# Side-chain swaps in a nanobody against an HPt domain-containing protein

Our target was an HPt domain-containing protein from Sphingomonadaceae.

Target sequence: MGQGGNSVVNWTTFGQTRSLIGNDFVKILGHYRDDAARYVVAVEQAYKLRDAVSMVRPAHTLKGDSLQFGGEALGRLAEHIEHSARRCVETQSAPDKLDAEIIRLRPLLIETLAEFERELTRSQPVPLRRPAAAGFGRKQG

Starting nanobody, numbered sequentially along the chain: QLQLVESGGGLVQAGGSMRLSCAASRNFSNYTMGWHRQAPGKQRELVAKIFGRFPLYADSVKGRFTISRDNTKNTVYLQMNSLKVEDTAVYYCAASNDALGVRYWGQGTQVTVSS

Modelled complex:
């Protein structure tokens, strides 16, 4: 399921989305983080109740949002969960074959967000002079 | 290449509501869409923007205005509630697809809020 890039993040997609959004990228990524956390919880809870119908929408949204920011592994995992849940809805059966996938959701979200955070720190503009280890050489207000 | 046409402006009493629409001439999925406004004698300012399903709002309109989009109609909306006289301005639809700022502007629609 991670074969499409062998990495947690597709950095080409991340960069393209960052460019499209512009100066508000960090704020919008924060909204994604909060939403993604809610959708992971919603999928976990629906699966615990064996409620395929309730799994579909949060998995679908988690997939689309994650892929849009370059969260490739998480988006593909959410896609598998969505597809399996939809099949259970169509066949009127309980979802019961996704234990491994559900267990991976939260750790993969955490890893994805950590990768995004590292990239945002790496990409900060260079100040007029290089920051010291504490990150400043000027008065703080 | 992307044409934006606003509609829905007009005169409204303070405390009232109004919805603006912006029709795009083609698919705008690769754009951050937004609404800006310019009051007489002031600089044009961002009101709200939306990328995918993720909106952002200026502090002055949070909780009162809602931006949304309908991809099947290539249309962006601004629902304005609890309108104040200070919201009086020409409202412009905007599209941006890079860090250089707004690339396409609509013609603008006047919103006038009377006390």
């Amino acid at each position: 399921m991670g074969q499409g890039g062998n990495s947690v993040v597709n950095w080409t997609t991340f960069g393209q989305t960052r460019s499209l959004i512009g100066n508000d990228f960090v704020k919008i990524l924060g909204h994604y983080r909060d939403d993604a956390a809610r959708y992971v919880v919603a999928v976990e809870q629906a699966y615990k109740l064996r409620d395929a119908v309730s799994m579909v929408r949060p998995a679908h949204t988690l997939k689309g949002d994650s892929l849009q920011f370059g969260g490739e592994a998480l988006g593909r995992l959410a896609e598998h969960i969505e597809h399996s849940a939809r099949r259970c809805v169509e066949t009127q059966s309980a979802p019961d074959k996704l234990d491994a996938e559900i267990i991976r959701l939260r750790p993969l979200l955490i890893e994805t967000l950590a990768e995004f955070e590292r990239e945002l720190t790496r990409s900060q503009p260079v100040p007029l002079r290089r920051p010291a280890a504490a990150g400043f050489g000027r008065k703080q207000g | 290449q992307l044409q934006l046409v606003e509609s829905g402006g007009g005169l409204v009493q303070a405390g009232g509501s109004m919805r603006l629409s912006c029709a795009a001439s083609r698919n705008f999925s690769n754009y951050t869409m937004g609404w800006h406004r310019q009051a007489p004698g002031k600089q044009r300012e961002l009101v709200a923007k939306i990328f995918g399903r993720f909106p952002l709002y200026a502090d002055s309109v949070k909780g009162r205005f809602t931006i949304s989009r309908d991809n099947t109609k290539n249309t962006v909306y601004l629902q304005m509630n609890s309108l104040k006289v200070e919201d009086t301005a020409v409202y412009y639809c905007a599209a941006s697809n890079d860090a250089l700022g707004v690339r396409y502007w609509g013609q603008g629609t006047q919103v006038t809020v009377s006390s």

All the structures here, and the effect of every swap, were inferred from computer predictions rather than measured.

## CDR2 and the edge of CDR3

With our first swap, F54→L in CDR2, the binder was predicted to hold the target far less avidly. In the parent, meaning the best design so far, F54 nestled among the target's helical residues I28, H31, Y32, D65 and F69. The mutant could not be placed reliably, so we can only infer that leucine was too small to replace the ring.

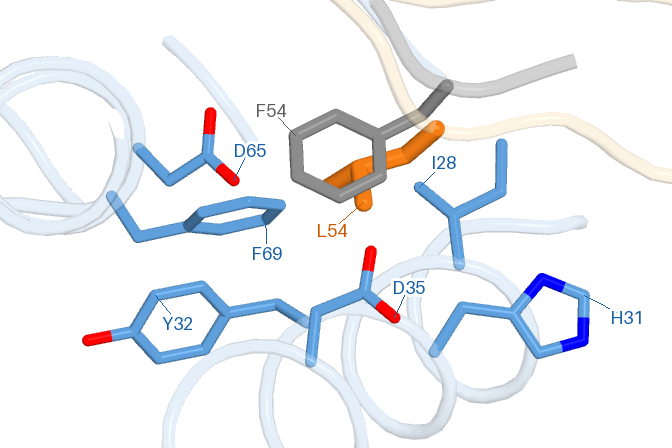
F54→L, with the old side chain gray, the new one orange, and target residues I28, H31, Y32, D35, D65 and F69 blue. Here and below, any dashes link polar atoms that lie close in one sampled model; the text counts only contacts that most of the models share.

D98→S, in CDR3, was binding-neutral in the model. The pose shifted, but aspartate and serine alike only grazed the target's S19 and L20, suggesting that the charge contributed little. We kept the parent.

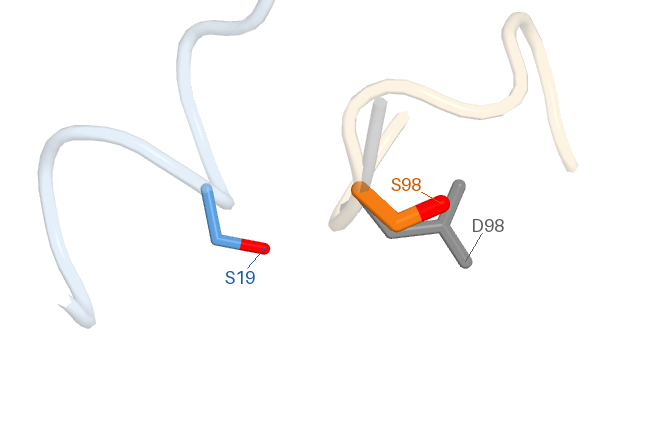
D98→S beside the target's S19.

The mutant combining F51→V in CDR2 with S96→T in CDR3 was set against the parent, and its predicted binding was inferior. F51 had spanned the target's T17, L20, I21 and Q68; valine, in a shifted pose, reached I21 and I28 instead. Binder position 96 skimmed the target's L20 either way. Losing the ring seemed the likelier cause, though the swaps were not separated.

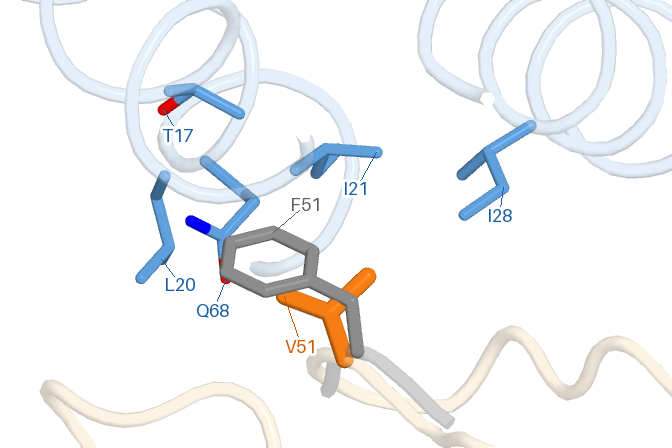
F51→V among target residues T17, L20, I21, I28 and Q68.

For the mutant carrying L56→H in CDR2 and N97→Y in CDR3, computed affinity fell sharply. L56 had rested against the target's D24, K27 and I28, while N97 hardly reached its L20. Polar histidine may have suited the leucine's place poorly, but no dependable pose emerged to help us divide the blame.

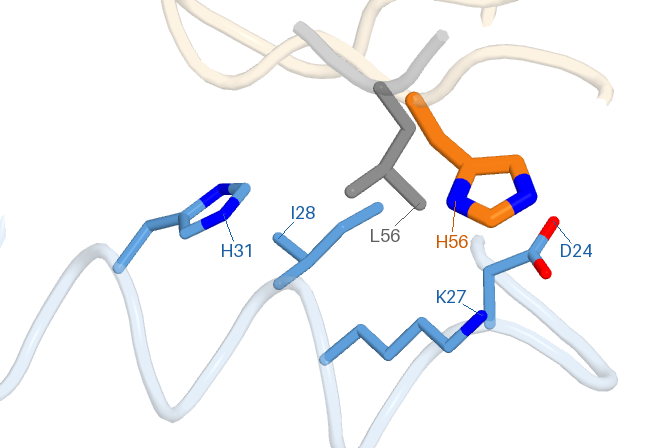
L56→H near target residues D24, K27, I28 and H31.

As long as it carried both L56→Q and S96→T, the binder was expected to fall far short of the parent. The pose moved, and glutamine kept the target's D24 but lost K27 and I28, while the binder's T96 found no consistent partner. That suggested a need for nonpolar surface at position 56, although neither swap was tested alone.

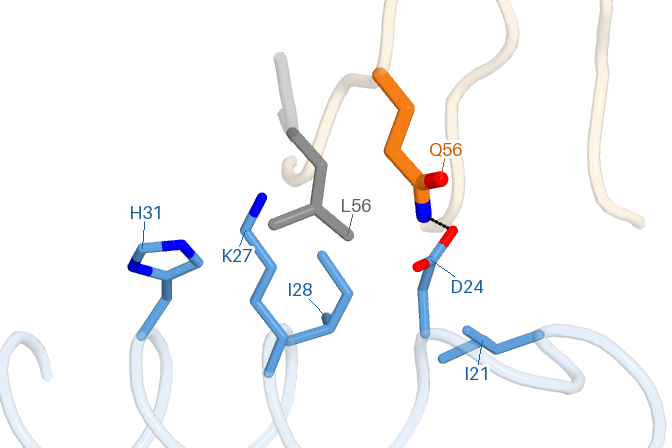
L56→Q with target residues I21, D24, K27, I28 and H31.

Introducing F51→L alone greatly decreased predicted affinity. Where the ring had covered the target's T17, L20, I21 and Q68, leucine gave no trustworthy arrangement. Both side chains are hydrophobic, so the broad, flat shape of phenylalanine probably mattered.

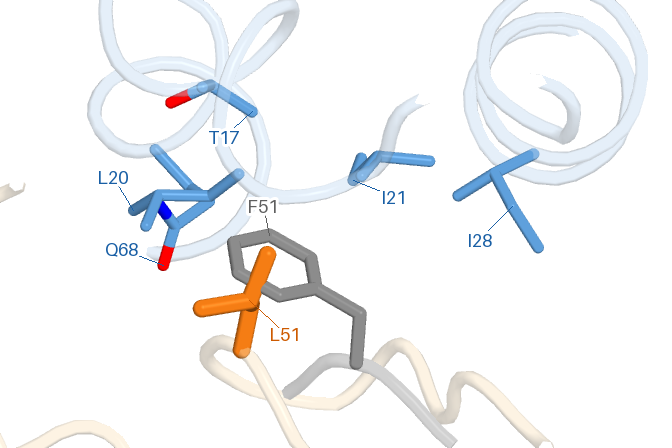
F51→L among target residues T17, L20, I21, I28 and Q68.

With G52→I, next door in CDR2, the binder was modelled to bind much as before. Isoleucine leaned on the target's Q68, which glycine had only brushed. But the pose shifted, breaking hydrogen bonds from the binder's T32 and A99 to the target's backbone at L20 and S19, respectively. Gain and loss may have cancelled, and the parent stayed.

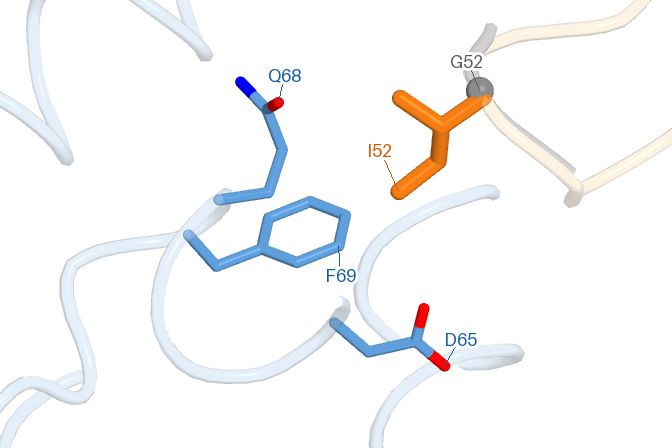
G52→I near target residues D65, Q68 and F69.

K49→M, also in CDR2, was a large loss for predicted binding. Lysine had formed a salt bridge with D24, in a target loop. Methionine still lay against that aspartate in an altered pose, but it is uncharged. Contact alone was apparently no substitute for the charge pair.

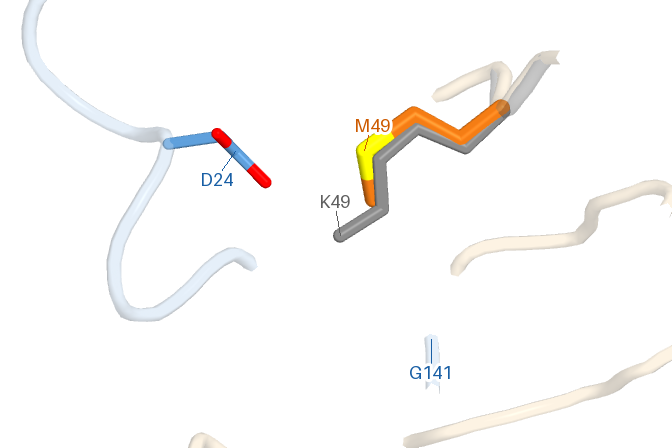
K49→M with target residues D24 and G141, the old binder laid onto the new pose.

Back at position 54, the F54→S mutant was compared with the parent, and its computed binding was far inferior. The model settled on no clear pose. A small, polar serine presumably could not fill the space that the ring had occupied between the target's I28, Y32 and F69.

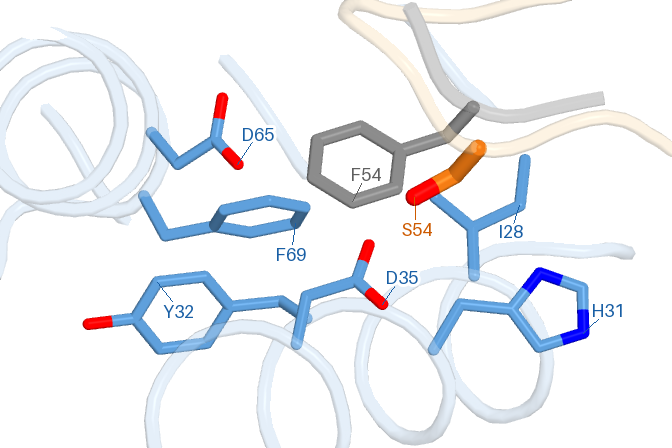
F54→S among target residues I28, H31, Y32, D35, D65 and F69.

The F54→E mutant's predicted affinity dropped steeply, and its placement was uncertain. Glutamate would have brought negative charge close to the target's D65. Yet uncharged leucine and serine had failed too, so the missing aromatic ring was the simplest shared explanation.

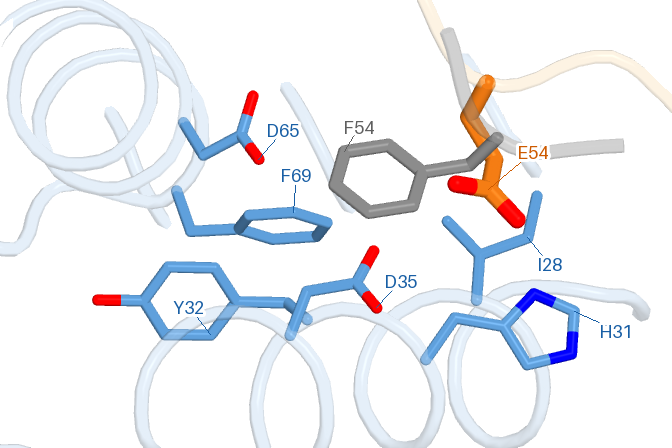
F54→E among target residues I28, H31, Y32, D35, D65 and F69.

## CDR3 and CDR1 around the target's L20

Provided it included S96→D, the binder was expected to outbind the parent. Like serine, aspartate only skimmed the target's L20, so its own contacts did not explain the result. The pose shifted, however. The binder's D98 gained a backbone hydrogen bond with the target's L20 and contact with its G22, and the binder's A99 settled against the target's S19. Meanwhile, the binder's T32 lost its hydrogen bond. The benefit seemed indirect, coming from a closer fit of CDR3, and this mutant became the parent.

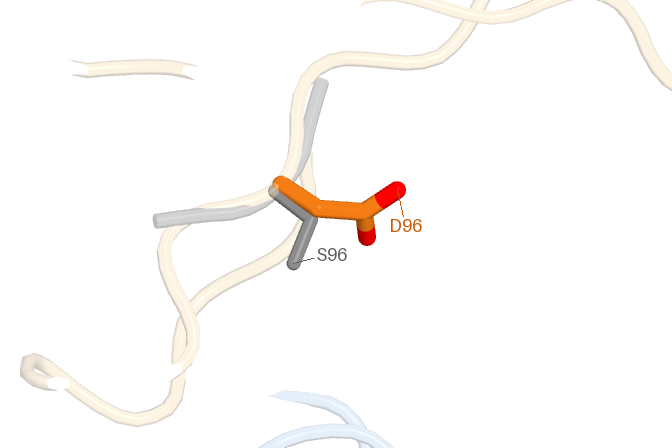
S96→D, the old binder laid onto the new pose, with no target residue close enough to draw.

Introducing N30→D in CDR1 together with V102→I in CDR3 decreased computed affinity relative to that new parent. The pose changed, with binder position 30 still at the fringe of the target's L20, while position 102 lost a faint contact with the target's R138. Such marginal contacts offered no clear explanation, and neither swap was kept.

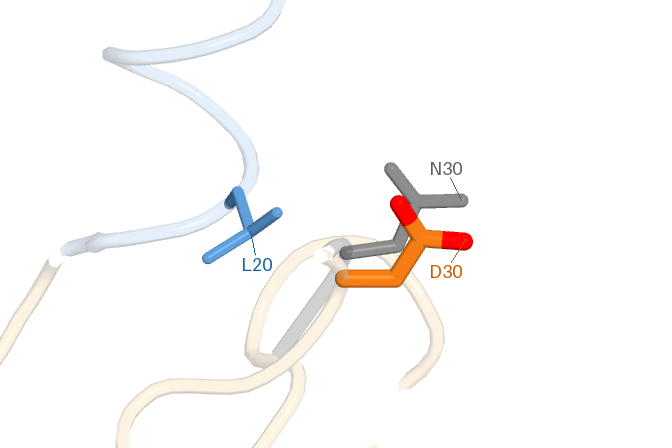
N30→D beside the target's L20.

With T32→V in CDR1, the binder was predicted to bind more avidly. Remember that this threonine had already lost its hydrogen bond; it now only brushed the target's L20 and I21. Valine, similar in shape but with a methyl replacing the hydroxyl, sat snugly against I21. A nonpolar group plausibly suited that hydrophobic neighbour better, and V32 joined D96 in the parent.

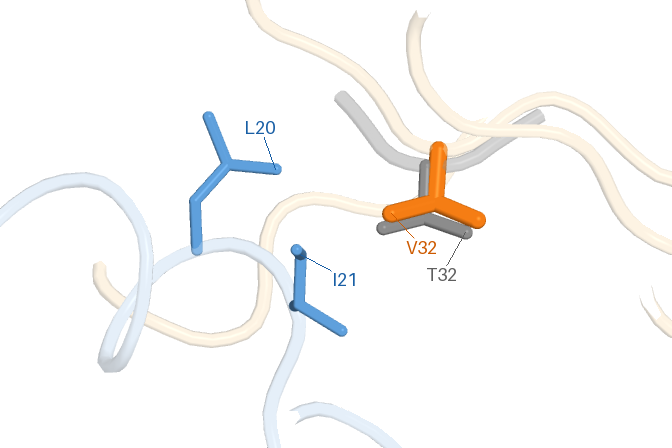
T32→V beside target residues L20 and I21.

## CDR2 and CDR3 around the target's G22 and D24

L56→W in CDR2 was a heavy loss for modelled binding. Despite its size, tryptophan retained only the target's D24, giving up K27 and I28. The binder's V32 picked up the target's L20, but CDR3 lost its backbone hydrogen bonds to target residues S19 and L20, along with its contact with G22. The bulky ring seemed to disturb the fit well beyond its own site, and the swap was dropped.

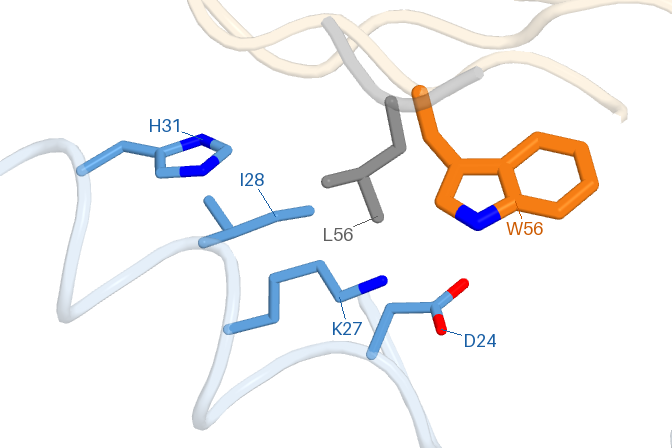
L56→W near target residues D24, K27, I28 and H31.

The mutant pairing G52→A with D98→S was set against the parent, and its predicted binding was superior. Alanine rested on the target's Q68, which glycine had scarcely reached. Serine gave up contact with the target's G22 but preserved the hydrogen bond to L20, made through the backbone. The binder's K49 also gained close contact with the target's D24. D98→S had been neutral alone, which hinted at a role for alanine, but that was on a different parent, so neither swap earned sole credit. Both were carried forward.

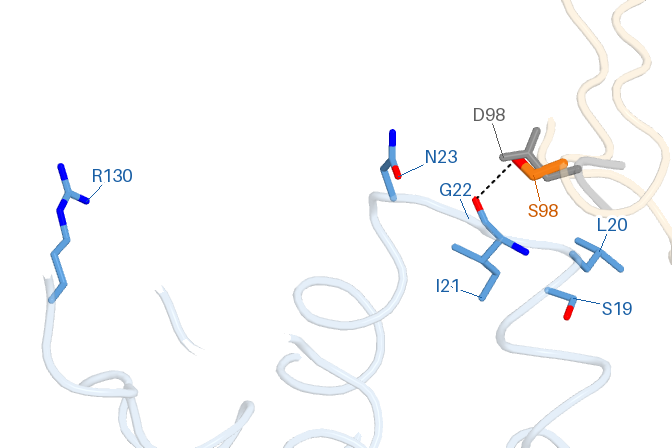
D98→S with target residues S19, L20, I21, G22, N23 and R130.

## The whole interface

The best design carried T32→V, G52→A, S96→D and D98→S. It was predicted to bind far better than the starting nanobody, and its interface was modelled with confidence.

Final sequence: QLQLVESGGGLVQAGGSMRLSCAASRNFSNYVMGWHRQAPGKQRELVAKIFARFPLYADSVKGRFTISRDNTKNTVYLQMNSLKVEDTAVYYCAADNSALGVRYWGQGTQVTVSS

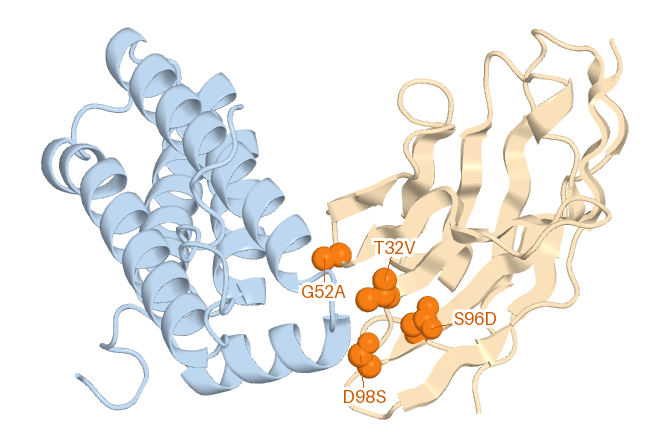
The final complex, with the target pale blue, the binder pale orange, and side chains that differ from the start as orange spheres.

So what did this target want? The predictions favored a binder anchored by CDR2, with aromatic F51 and F54 against the target's helices and a medium-sized, nonpolar L56 beside its K27 and I28. Positive charges met the target's acids: the binder's K49 paired with D24, and its R53, never varied, with D35 and D65.

Around that core, the predictions favored modest side chains: valine at 32 against the target's I21, aspartate at 96, and alanine at 52 together with serine at 98. In that arrangement, the backbone of binder residues 98 and 99 hydrogen-bonded to the target's L20 and S19. The changes to avoid, by these predictions, were removing either aromatic ring, neutralizing K49, and making position 56 much bulkier or, less certainly, polar.